# Shaping a nanobody against a UrcA family protein

Our target is a UrcA family protein from Parvibaculum, or possibly one domain of it. The site is mostly helical, with some neighbouring loops, and mixes exposed aromatic rings with charged and polar side chains. All structures here are computed, and every verdict on binding is a prediction from the modelled interface, not a measurement.

Here is the target: MRKTMNILAASAFAAGTALSALPAAAAPTPASELSTGDAEELCSRLDEQFQFTMKFKADLPYADKARALHQSGVEKCEGGNPAEGVSDLRQSLKTMYVEPSTL

And here is our starting nanobody: QVQLVESGGGLVQAGGSLRLSCAASGYTDSVDAYGWFRQAPGKEREGVAAMSANGIFTLYADSVKGRFTISRDKGKNTVYLQMDSLKPEDTATYYCAAAEPSGRGGLFTHWGQGTQVTVSS

Numbering runs sequentially along each chain, without an antibody scheme. At the outset, the binder's CDR2 lies across target F52 and F56, while CDR1 reaches target K55. We compare each mutant with the parent, meaning the best design so far.

## D32I

We begin in CDR1, where binder D32 forms a salt bridge with target K55, and put in isoleucine. The mutant ranks lower, so we keep the parent. Isoleucine rests against the lysine but cannot pair with its charge, the likely cost. The pose also shifts, and binder A50 leaves target F52.

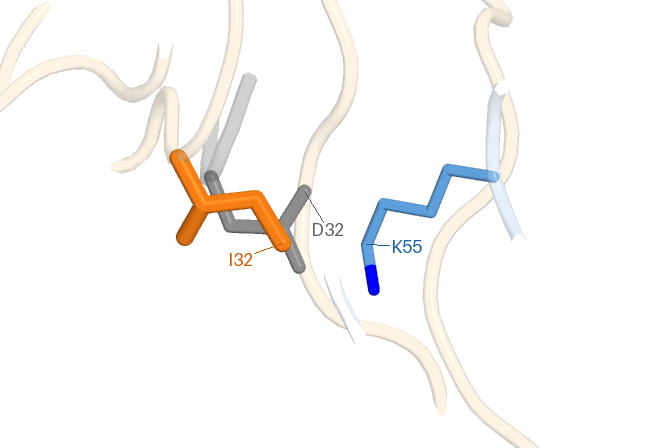
Binder D32I beside target K55, with the old side chain gray, the new one orange and target residues blue. Each close-up shows one of several predicted models, with close polar atoms joined by dashes; the text goes by what most predictions agree on, which may be fewer bonds.

## D32Q

Now the same aspartate, the partner of target K55, becomes glutamine. This is predicted to impair binding, and the parent stays. Glutamine finds no lasting contact, and in a shifted pose binder F108 meets target F56 while binder L59 loses target V98. Polarity without charge seems insufficient here.

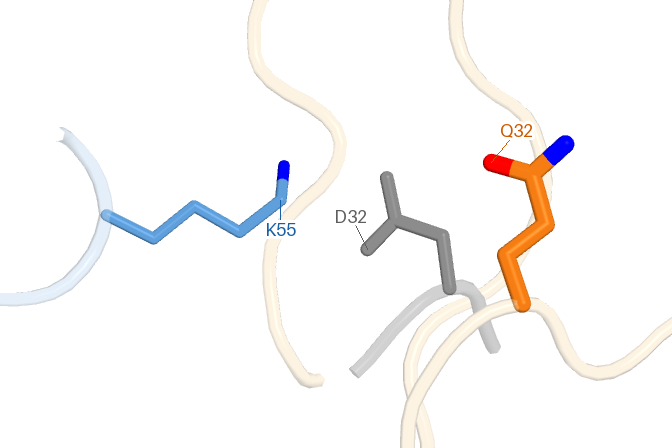
Binder D32Q with target K55.

## F57T and F108Q

Binder F57, in CDR2, lies against target R45, E48, Q49 and F52; binder F108, in CDR3, only grazes target K55. With threonine and glutamine in their places, the mutant ranks far lower and is dropped. It has no reliable pose to inspect. Losing the broad ring at 57 is a plausible cause, but we cannot separate the substitutions.

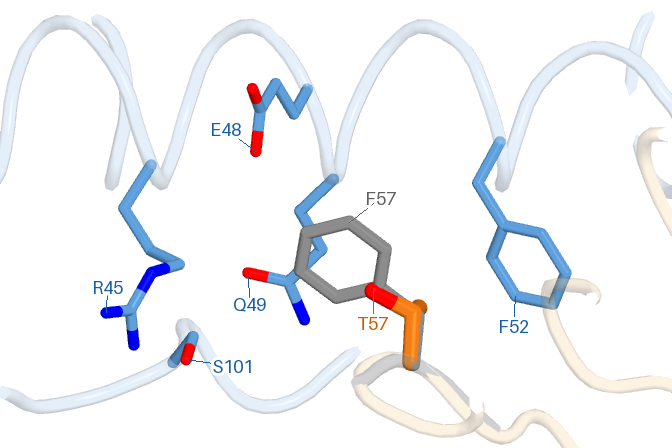
Binder F57T, laid onto the parent's pose, with target R45, E48, Q49, F52 and S101.

## F108M

Next we change only binder F108, at the fringe of target K55, to methionine. The modelled interface improves, and this becomes our parent. Methionine touches the lysine just as faintly, so the contacts do not explain the gain. Perhaps a flexible hydrophobic chain settles more easily than a ring.

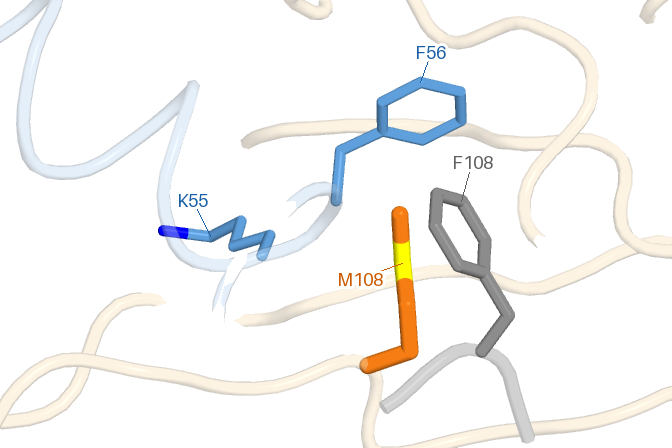
Binder F108M with target K55 and F56.

## F57Y

What about adding a hydroxyl to binder F57, the ring against target R45, E48, Q49 and F52? Tyrosine ranks lower, and we leave it behind. Yet it keeps those contacts and hydrogen-bonds to target E48 and the backbone of R45, while binder F37 reaches target F56. The new bonds may not repay the cost of taking the hydroxyl out of water.

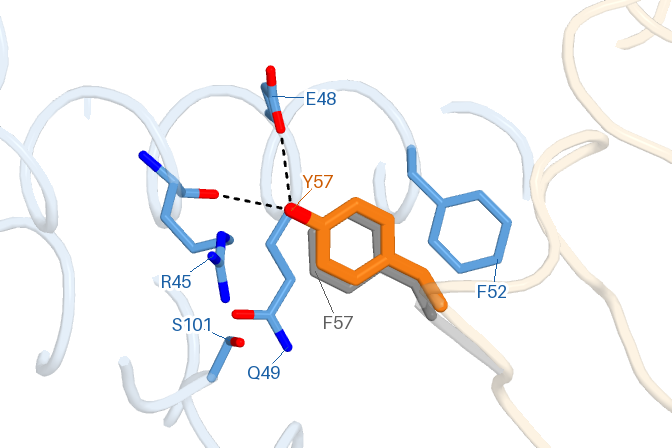
Binder F57Y with target R45, E48, Q49, F52 and S101.

## S52T and L107V

Binder S52, in CDR2, sits against target F52, and binder L107, in CDR3, brushes target M54 and K55. Both become beta-branched residues. The pair is predicted to be highly damaging, so the parent stands. Threonine still meets the ring, and valine retains only a faint touch on K55. These small differences hardly explain the drop, though branching could crowd either position.

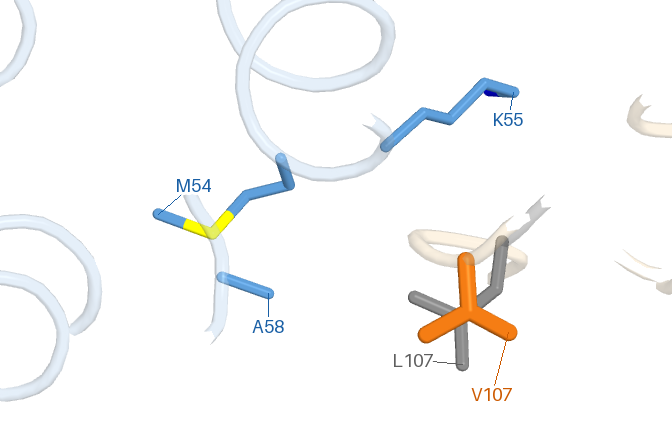
Binder L107V with target M54, K55 and A58.

## S52Y

Here binder S52 alone changes, putting tyrosine where serine meets target F52. The mutant falls far below the parent and is discarded. The model cannot place it with confidence. A reasonable inference is that there is too little room here for another ring.

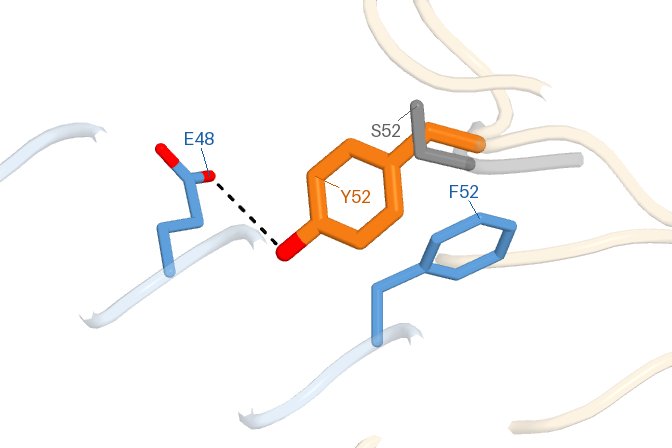
Binder S52Y with target E48 and F52.

## F57W and L107G

We enlarge binder F57, which covers target R45, E48, Q49 and F52, and remove the side chain of binder L107, which skims target M54 and K55. The combination is predicted to improve binding, and we carry both forward.

Tryptophan lies against target R45, Q49 and F52 and extends to S101, while glycine lightly touches target M54, K55 and A58. Binder F37 meets target F56, and the backbone of binder G105 hydrogen-bonds to target R67. Binder M108 settles onto target K55 as binder A33 leaves it. A broader ring and a more pliable CDR3 could each contribute.

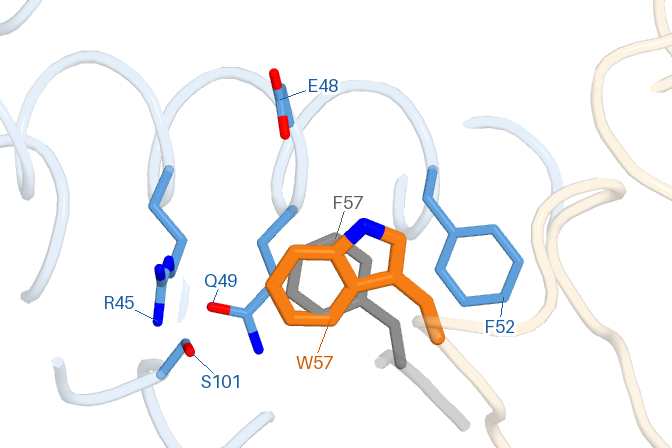
Binder F57W with target R45, E48, Q49, F52 and S101.

## L59K and R104Q

Binder L59, in CDR2, nestles among target F52, T53, F56 and V98; binder R104, in CDR3, has only glancing contact with target Q51 and R67. With lysine and glutamine there, the modelled interface deteriorates sharply, and we keep neither.

Glutamine makes a backbone hydrogen bond to target R67. Lysine, however, loses target T53 and V98 and brings its positive charge near target K57, while binder F37 loses target F56. Repulsion in a largely hydrophobic patch is a likely contributor, though the substitutions are not tested separately.

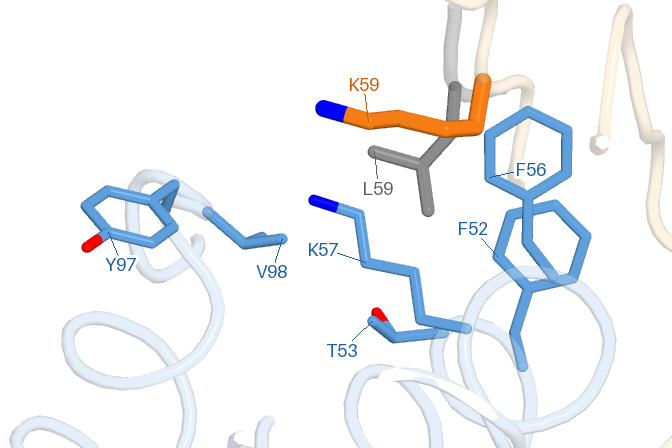
Binder L59K with target F52, T53, F56, K57, Y97 and V98.

## G103K and R104Y

In CDR3, binder G103 grazes target Q51, and binder R104 grazes target Q51 and R67. Lysine and tyrosine are predicted to be tolerated: the mutant ranks about level, and the parent is retained. The lysine just reaches Q51 and the tyrosine just reaches R67, suggesting that these side chains contribute little in this parent.

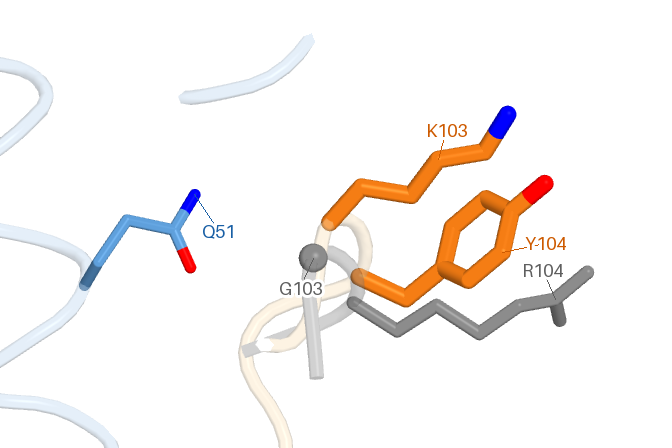
Binder G103K and R104Y with target Q51.

## A99G and E100D

Earlier in CDR3, binder A99 rests against target K55, and binder E100 lies at the edge of that lysine. We shorten both. The mutant ranks higher and becomes the parent.

Both new residues touch K55 only lightly, while binder W57 trades its packing against target S101 for a hydrogen bond. The smaller residues may let the binder seat itself differently, but we cannot credit either alone.

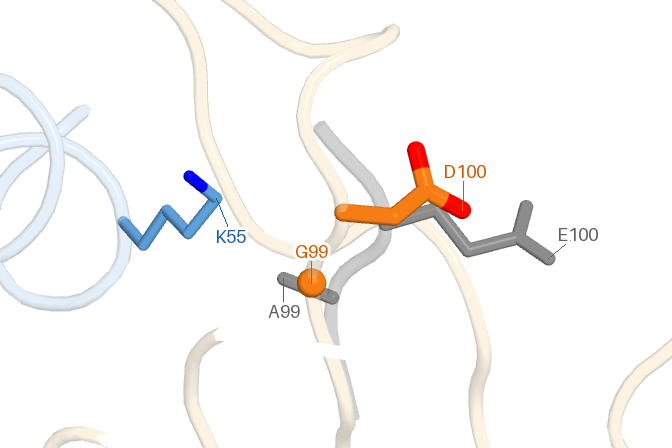
Binder A99G and E100D with target K55.

## W57T and L59I

In this parent, binder W57 spans target R45, E48, Q49 and F52 and hydrogen-bonds to S101; binder L59 contacts target F52, T53 and F56. Threonine and isoleucine together are predicted to impair binding, and are not kept. Threonine reaches only F52, and isoleucine loses T53. The smaller contact surface is the likely reason.

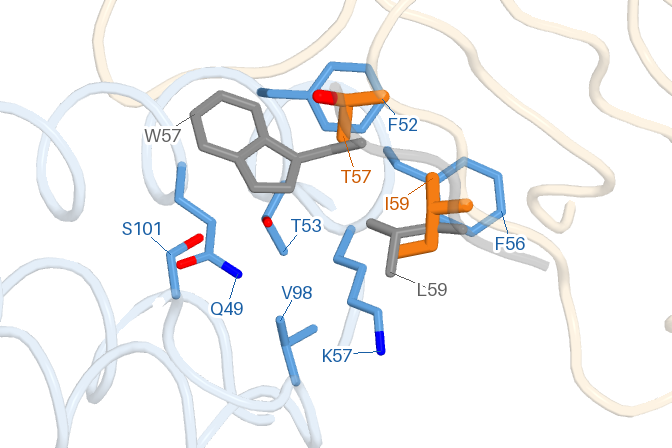
Binder W57T and L59I with target Q49, F52, T53, F56, K57, V98 and S101.

## W57Y and M108F

Now tyrosine replaces binder W57, which reaches from target R45 to S101, and phenylalanine returns in place of binder M108, against target K55. This mutant ranks far lower, leaving the parent in place.

Tyrosine again hydrogen-bonds to target E48 and the R45 backbone, but loses S101. Binder F108 and A33 both contact target K55, while binder G105 loses its backbone hydrogen bonds to target Q51 and R67. Each new residue has already come second in a single substitution comparison, so both may contribute.

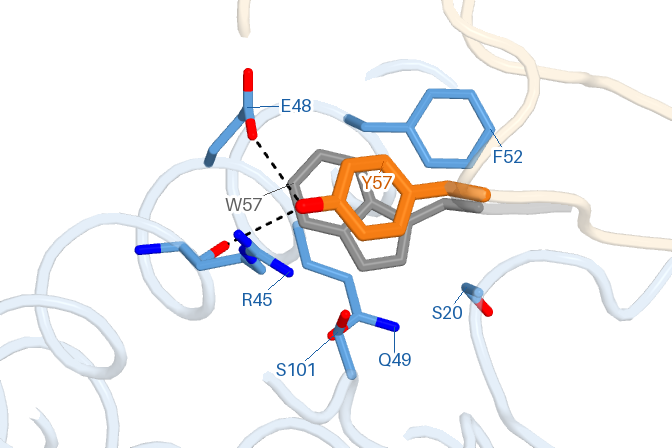
Binder W57Y, with the parent laid onto the mutant's pose, beside target S20, R45, E48, Q49, F52 and S101.

## L59R

Binder L59, against target F52, T53 and F56, becomes arginine. The substitution is predicted to be severely damaging, and we discard it. Arginine keeps both rings and reaches target V98, but loses T53. Binder A33 gains target K55, and binder W57 still touches target S101 but without the hydrogen bond. As with lysine, positive charge seems poorly suited to this patch.

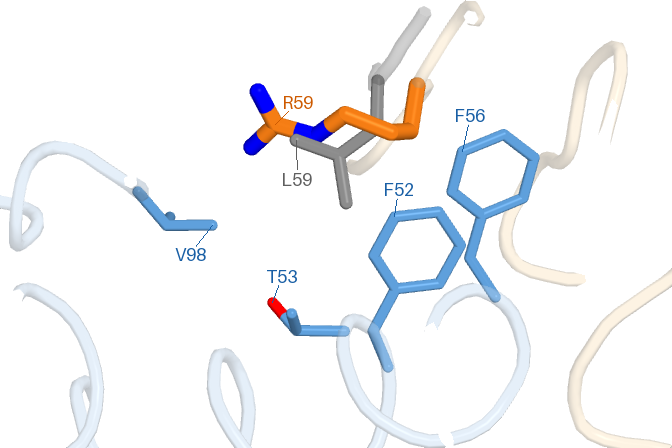
Binder L59R with target F52, T53, F56 and V98.

## S52F and W57M

Binder S52 and W57 both contact target F52, with the tryptophan also covering target R45, E48 and Q49 and bonding to S101. When they become phenylalanine and methionine, the ranking drops steeply, and the parent remains. No dependable pose emerges. Crowding at binder position 52 would fit the tyrosine result, though losing the tryptophan may matter too.

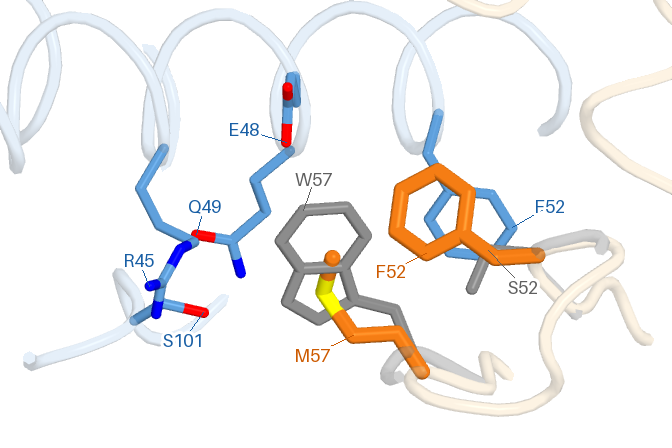
Binder S52F and W57M, laid onto the parent's pose, with target R45, E48, Q49, F52 and S101.

## D32W and R104L

Binder D32 pairs with target K55, and in this parent binder R104 forms a salt bridge with target D47 and leans on Q51. We substitute tryptophan and leucine. The modelled interface deteriorates greatly, so neither is kept.

Tryptophan lies against target Q51, and leucine has no persistent partner. Binder A33 gains target K55, while binder W57 loses its bond to target S101. Losing the salt bridges probably hurts, although only position 32 has been tested alone.

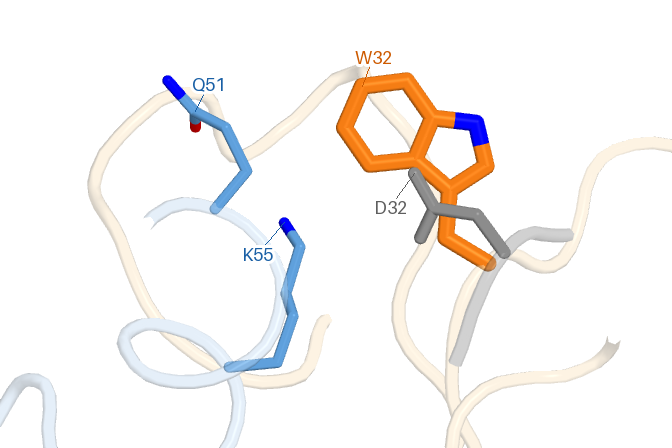
Binder D32W with target Q51 and K55.

## What this target wants

Our best design carries F57W, A99G, E100D, L107G and F108M. It ranks far above the start, with a confidently predicted interface.

Here is its sequence: QVQLVESGGGLVQAGGSLRLSCAASGYTDSVDAYGWFRQAPGKEREGVAAMSANGIWTLYADSVKGRFTISRDKGKNTVYLQMDSLKPEDTATYYCAAGDPSGRGGGMTHWGQGTQVTVSS

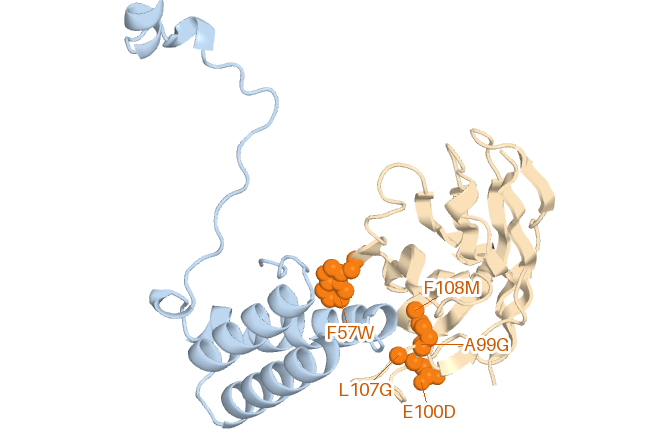
The final complex, with the target pale blue, the binder pale orange and side chains that differ from the start as orange spheres.

The predictions favor close, uncharged packing around target F52 and F56, supplied by binder A33, F37, A50, S52, W57 and L59. Binder position 52 does best as a small serine and 59 as leucine. Position 57 seems to suit a broad aromatic, with tryptophan in the best design.

Around that core, they favor aspartate at binder position 32 to pair with target K55, and methionine at 108 beside the same lysine. In CDR3, G99, D100 and G107 accompany gains, though none is tested alone, and the G105 backbone bonds to target Q51 and R67. Binder R104 pairs with target D47 in the final model, but was replaceable in an earlier parent, so its importance is less certain.

The predictions argue against removing the charge at binder position 32, adding bulk at 52, placing a small residue at 57 or putting positive charge at 59. And tyrosine at 57 reminds us that extra hydrogen bonds need not improve predicted binding.